# Editing a nanobody against a GNAT family N-acetyltransferase

Target, a GNAT family N-acetyltransferase: MTYALTHDHALRRFDLAQDGVPVAHALYEERGDRLAIYHTEVDRTLRGRGVGAELVSRVLDEVRSTGKSVIPACAYVRSFIADNPEYGDLVA

Starting nanobody, numbered sequentially along the chain: EVKLVESGGGLVQPGGSLRLSCAASGSTSSILVLGWYRQTPGKQRDLVADILSSGAAQYGDSVKGRFTISRDNTKNTVYLQMNSLKPEDTAVYYCYGMSEDIGEYWGQGTQVTVSS

In silico complex, binder last:
């Protein structure tokens, strides 16, 4: 299995693909240097299989690499960061 | 500090409608998210709907197409129009808010009961 994240800056969206097939996405709004991630969605047939965690971890890794931070504006991202405190420094 | 006060709950027959309101007061200049969660006894609070100050709205799967969330930023008030109500919608509905500095706030809850 191979995951790839792409970032559509115009749509303010991250897309996760598995073996080239879209499986999840995240939506955000920009608040200065902060990305307010307000929605995550996983293909219904793949829910409960760790795809959401894969999506969010890759999104947060990319945010870190660009020097930006996040506002966890949806419950899934808030819960993910609570469970994975190594990303806590990104919350602004 | 932000205070959230809900209103509009009550008893309604299946197929009926209710409109919930929640007014935010206090240090409200930076409230990013306003919304509604609901809880039945013995279960966790579930997202019903929320809406960003920009107007971007999200809905739980079970209420899409029946509920509409809206927000008046000048009054710091969020509304939930609930149409085509079902017995399964019976719950305590809690207003939820999140500020841009990641402060979270909850209302006291308002009971919605859908029963013939």
């Amino acid at each position: 299995m191979t995951y790839a994240l792409t970032h559509d800056h115009a749509l303010r969206r991250f897309d996760l693909a598995q073996d080239g097939v879209p499986v999840a996405h995240a939506l955000y709004e920009e608040r200065g240097d902060r990305l307010a991630i307000y929605h995550t969605e996983v293909d219904r047939t793949l829910r409960g299989r760790g795809v959401g965690a894969e999506l969010v971890s890759r999104v947060l890794d990319e945010v870190r690499s660009t020097g930006k931070s996040v506002i966890p504006a949806c419950a899934y991202v808030r819960s993910f960061i609570a469970d994975n405190p190594e990303y806590g420094d990104l919350v602004a | 500090e932000v205070k959230l006060v809900e209103s509009g709950g009550g008893l309604v027959q299946p197929g009926g409608s209710l409109r919930l309101s929640c007014a935010a007061s206090g240090s409200t200049s930076s409230i990013l998210v306003l919304g509604w969660y609901r809880q039945t006894p013995g279960k966790q609070r579930d997202l019903v709907a929320d809406i960003l100050s920009s107007g971007a709205a999200q809905y739980g799967d079970s209420v899409k197409g029946r509920f509409t969330i809206s927000r008046d930023n000048t009054k710091n008030t969020v509304y939930l129009q609930m149409n085509s109500l079902k017995p399964e919608d019976t719950a305590v509905y809690y207003c939820y808010g999140m500020s841009e500095d990641i402060g979270e706030y909850w209302g006291q809850g308002t009971q919605v009961t859908v029963s013939s």

All structures and outcomes here are computed predictions, untested by experiment.

## 1. E100D

Problem: What does E100D, in the binder's CDR3, do to the starting design?

Solution: The predicted effect is negative. E100 forms salt bridges with target strand residues R31 and R34, plus a backbone hydrogen bond to R34, whereas the variant has no reliable pose. Aspartate keeps the charge, but its shorter side chain may place it less well. The starting design remains the baseline.

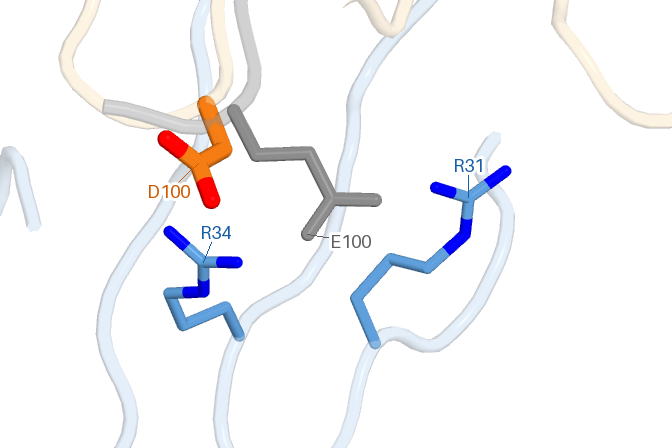
E100D overlaid on the earlier pose near R31 and R34, with the old side chain gray, the new one orange and target residues blue. The close-ups each come from a single predicted structure, whose polar contacts are dashed; some don't hold up in repeat predictions, and the text doesn't count them.

## 2. I102V

Problem: How does I102V, in CDR3, compare with the baseline?

Solution: Its predicted effect is negative. I102 rests against the target's nonpolar I71, V91 and A92, and with valine the complex cannot be placed confidently. One carbon smaller, valine may underfill this patch. I102 stays.

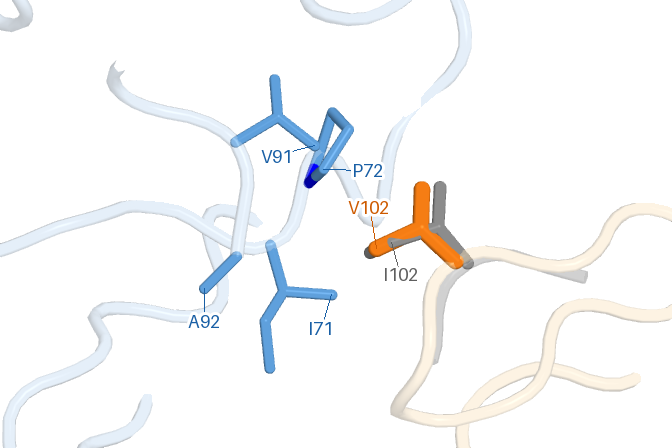
I102V with target residues I71, P72, V91 and A92.

## 3. D50E

Problem: What follows from D50E in CDR2?

Solution: The predicted effect is positive. D50 only grazes target A73, whereas E50 touches C74, hydrogen-bonds to the backbone of A75 and forms a salt bridge with helix residue R78. The extra length probably brings the carboxylate within reach of these partners. Binder L47 also gains contact with A75, although M98 loses its packing against A73 and E104 its salt bridge with R78. This variant becomes the baseline.

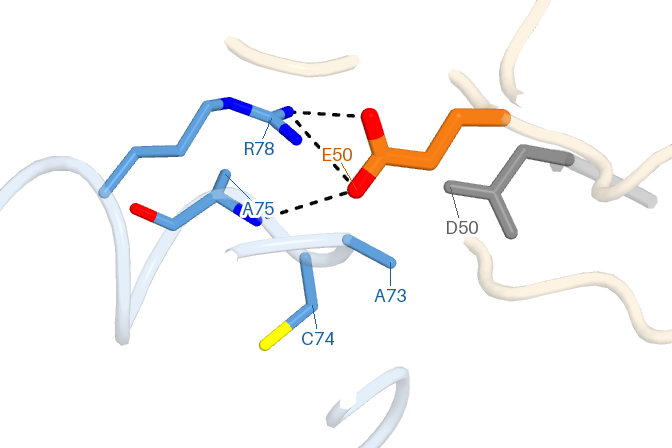
D50E with target residues A73, C74, A75 and R78.

## 4. Y96E

Problem: How does the baseline respond to Y96E in CDR3?

Solution: The edit has a negative predicted effect. Y96 lies against target R78, and an acid might seem a natural partner for that arginine. Instead, the binder adopts a different pose, with E96 pairing with target R31. The ring may help hold the original orientation. Y96 stays.

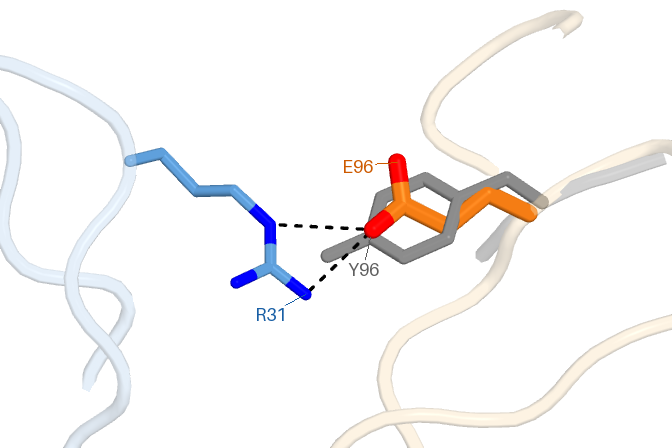
Y96E near target R31, with the old binder overlaid on the new pose.

## 5. Q58Y

Problem: What is the effect of Q58Y in CDR2?

Solution: It is predicted to be negative. Q58 touches target strand residues Y38 and H39 and hydrogen-bonds to H39. Tyrosine keeps only the packing against H39, suggesting that its rigid ring cannot position a polar group as glutamine does. The edit is dropped.

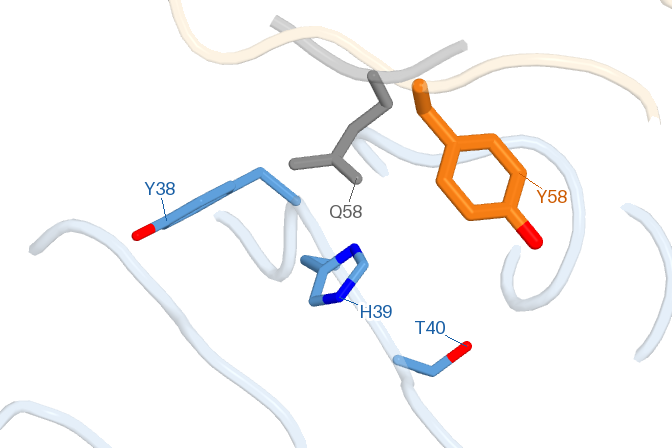
Q58Y with target residues Y38, H39 and T40.

## 6. L52Y and Y96W

Problem: What happens when L52Y in CDR2 accompanies Y96W in CDR3?

Solution: The predicted effect is strongly negative. In the baseline, L52 sits against target E29, Y38 and A73, and Y96 against R78. The variant yields no dependable pose. Both side chains grow, so crowding is plausible, but neither edit can be singled out. Both are dropped.

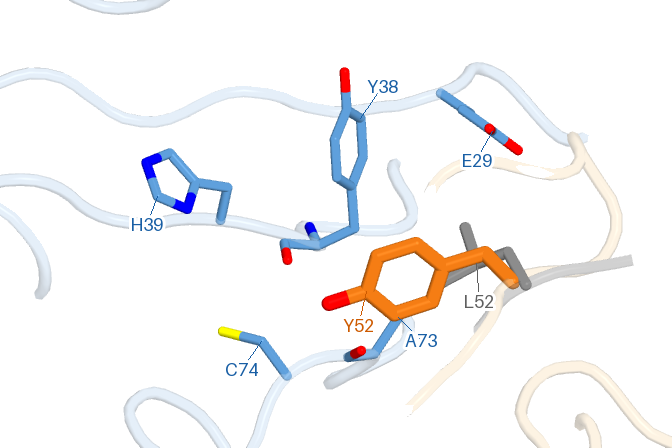
L52Y overlaid on the earlier pose near target E29, Y38, H39, A73 and C74.

## 7. Y96K

Problem: How does Y96K, in CDR3, fare?

Solution: Here the predicted effect is strongly negative. Y96 contacts target R78, while the lysine variant has no trustworthy placement. Lysine could be repelled by the arginine, but glutamate also loses here, so the missing tyrosine ring may be the shared cause. The baseline stands.

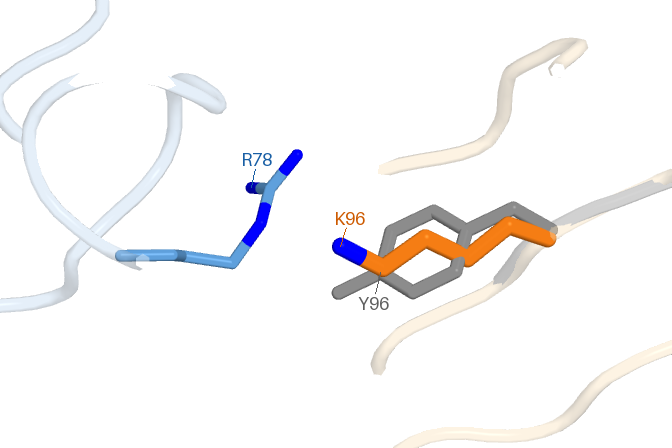
Y96K overlaid on the earlier pose near target R78.

## 8. E50D and A56P

Problem: What do E50D and A56P, both in CDR2, do together?

Solution: Their predicted effect is negative. D50 merely brushes target A73 and R78, giving up the contacts of E50 with C74 and A75 and its salt bridge. P56 touches target Y38 as alanine does, but binder Q58 loses its hold on H39. The shorter acid is a likely cause, given variant 3, though proline may contribute. Neither edit is kept.

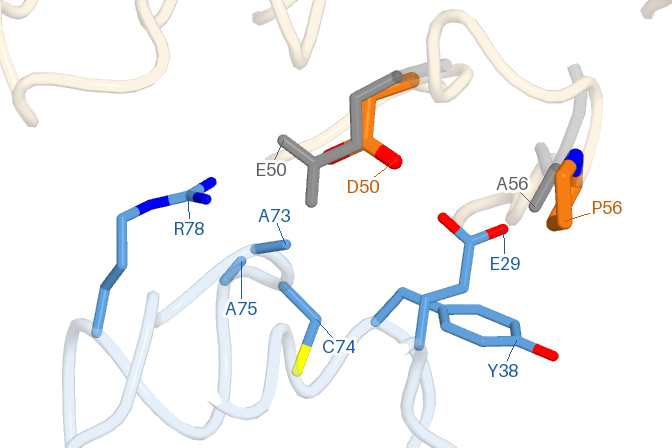
E50D and A56P with target residues E29, Y38, A73, C74, A75 and R78.

## 9. L52I

Problem: How does L52I, in CDR2, change the design?

Solution: The predicted effect is strongly positive. Like leucine, I52 lies against target E29 and Y38, but it loses A73, and binder Q58 no longer packs against H39. These contacts do not explain the gain. Isoleucine branches closer to the backbone, which might suit the local shape. This variant is the new baseline.

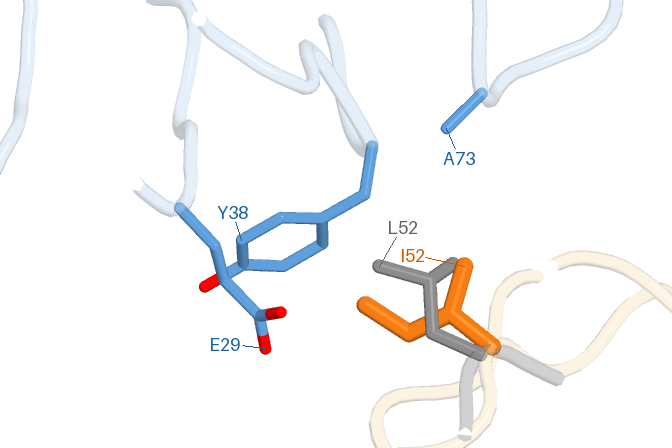
L52I with target residues E29, Y38 and A73.

## 10. L32I and I52G

Problem: What comes of pairing L32I in CDR1 with I52G in CDR2?

Solution: The pair has a strongly negative predicted effect. L32 touches target I71 and I52 touches E29 and Y38, but the variant's pose is uncertain. Glycine removes a packing side chain and adds flexibility, a plausible cause, although L32I may also matter. Both edits are discarded.

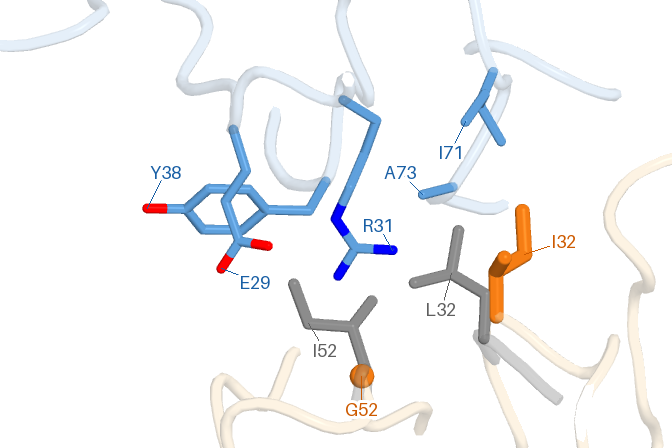
L32I and I52G overlaid on the earlier pose near target E29, R31, Y38, I71 and A73.

## 11. I102W

Problem: What does I102W, in CDR3, do to the baseline?

Solution: Its predicted effect is strongly negative. Compared with isoleucine, W102 keeps target V91 but trades I71 and A92 for P72 and I81. Binder E50 also loses contact with C74, suggesting that the bulky ring disturbs the fit beyond its own patch. I102 stays.

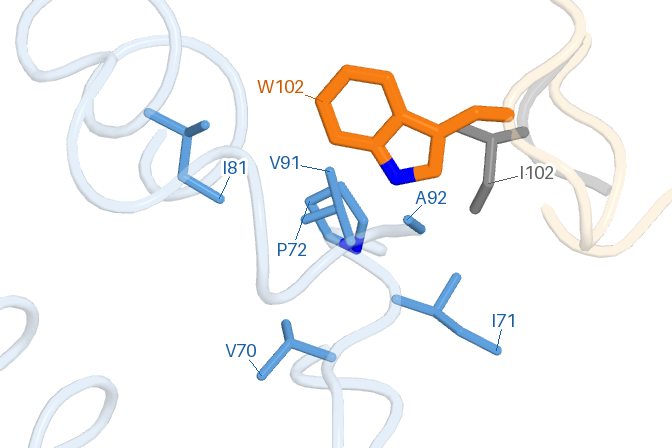
I102W with target residues V70, I71, P72, I81, V91 and A92.

## 12. M98F

Problem: How does M98F, in CDR3, turn out?

Solution: The effect is predicted to be strongly negative. M98 makes only glancing contact with target I71, P72, A73 and R78, yet the phenylalanine variant has no credible pose. The space may accept a flexible chain more readily than a rigid ring. M98 is retained.

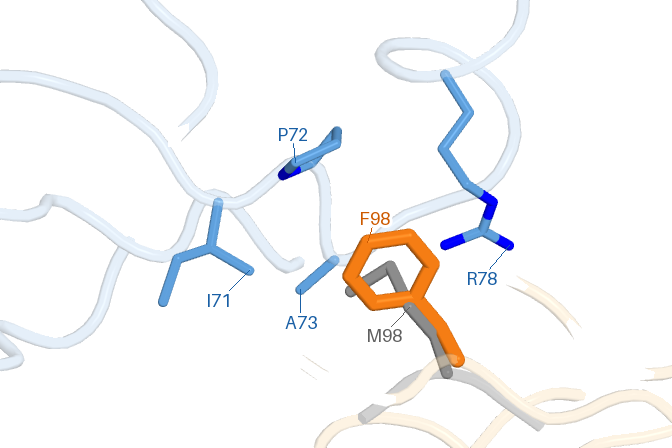
M98F overlaid on the earlier pose near target I71, P72, A73 and R78.

## 13. S53D and E100L

Problem: What results from S53D in CDR2 together with E100L in CDR3?

Solution: The predicted effect is positive. D53 replaces serine's hydrogen bond to target R31 with a salt bridge, though it sits near the like-charged E29. L100 gives up the salt bridges to R31 and R34 but keeps the backbone hydrogen bond to R34. Binder E50 loses contact with C74. D53 may take over as the charged partner of R31, but neither edit is tested alone. Both enter the baseline.

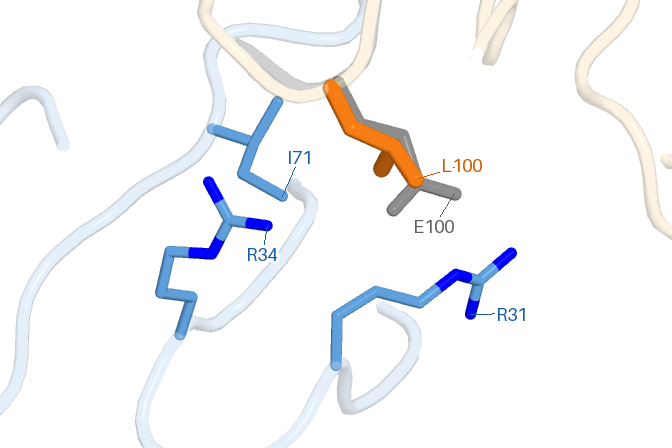
E100L with target residues R31, R34 and I71.

## 14. I102W

Problem: How does I102W fare in a baseline that now carries D53 and L100?

Solution: The predicted effect is again strongly negative. W102 contacts target P72, I81 and V91, where isoleucine contacts I71, V91 and A92. This time binder L47 loses its packing against target A75, and E50 its hydrogen bond to the A75 backbone. The repeat suggests that tryptophan is too large in either setting. The baseline is unchanged.

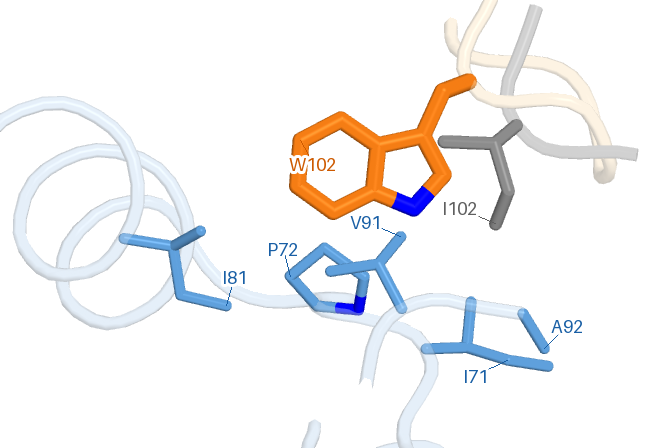
I102W with target residues I71, P72, I81, V91 and A92.

## 15. S54I and Q58E

Problem: What is the joint effect of S54I and Q58E in CDR2?

Solution: Together they have a positive predicted effect. I54 exchanges serine's hydrogen bond to target E29 for packing against it. Q58 by now only skims target Y38 and H39, whereas E58 touches H39 and hydrogen-bonds to it, a role that suits a carboxylate. Binder E50 regains C74, and D53 is no longer close to E29, which may ease repulsion. The credit cannot be divided, and both edits join the baseline.

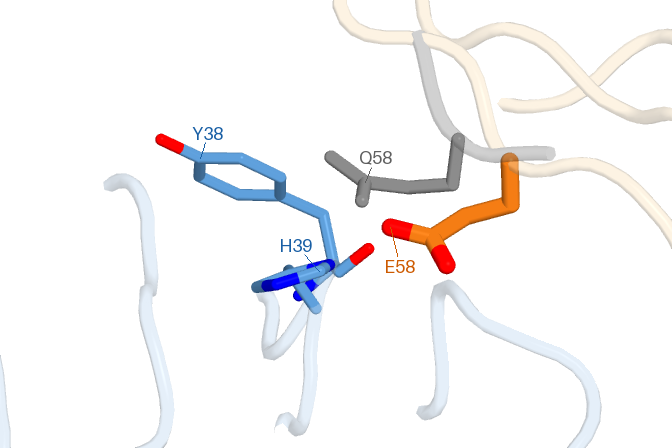
Q58E with target residues Y38 and H39.

## 16. I102L

Problem: How does I102L, in CDR3, compare with the baseline?

Solution: The predicted effect is roughly neutral. L102 keeps isoleucine's contacts with target V91 and A92 but loses I71. Equal in size and similarly nonpolar, leucine probably fills the patch about as well. The baseline keeps I102.

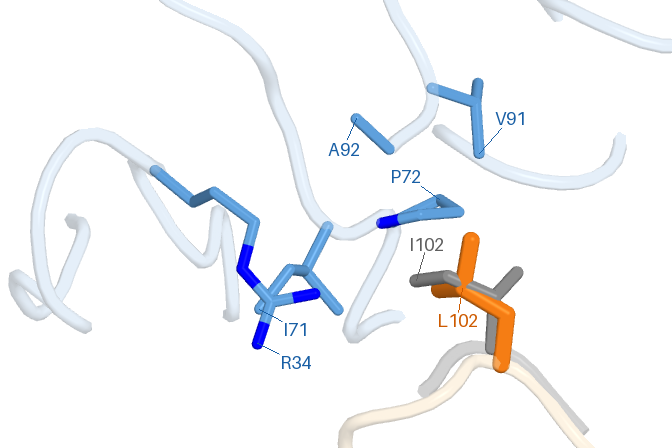
I102L with target residues R34, I71, P72, V91 and A92.

## What the predictions favor

The best design is variant 15, which carries D50E, L52I, S53D, S54I, Q58E and E100L. It has a confidently modelled interface and is predicted to be far better than the start.

Final sequence: EVKLVESGGGLVQPGGSLRLSCAASGSTSSILVLGWYRQTPGKQRDLVAEIIDIGAAEYGDSVKGRFTISRDNTKNTVYLQMNSLKPEDTAVYYCYGMSLDIGEYWGQGTQVTVSS

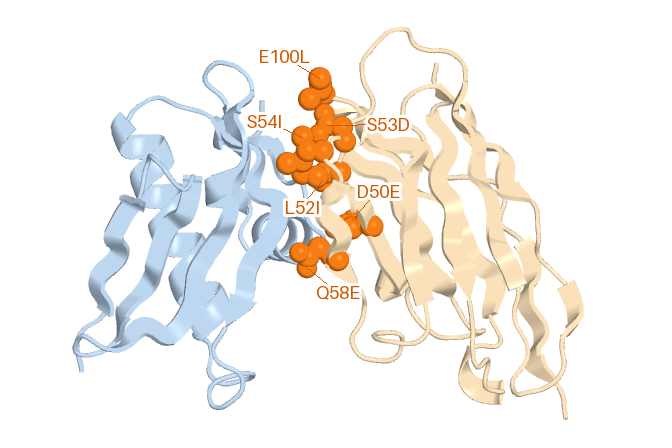
The final complex, with the target pale blue, the binder pale orange and side chains that differ from the start as orange spheres.

Around target R78, the predictions favor glutamate at binder position 50, long enough to reach the arginine and the A75 backbone, and tyrosine at 96. Binder Y37 adds a hydrogen bond to R78, and L47 rests against A75.

Along the target's strands, they favor isoleucine at binder position 52, against Y38. Binder D53 pairs with R31, I54 touches E29, E58 hydrogen-bonds to H39 and L100 keeps a backbone hydrogen bond to R34, though these four are supported only as paired edits. Binder D61 forms a further salt bridge with target R47.

The target's nonpolar patch of I71, V91 and A92 suits a medium aliphatic side chain, isoleucine or leucine, at binder position 102. Binder L32 and V33 cover target I71 and A73.

The predictions argue against aspartate at binder positions 50 and 100, charged replacements at 96, valine at 102, and the aromatic edits Q58Y, M98F and I102W.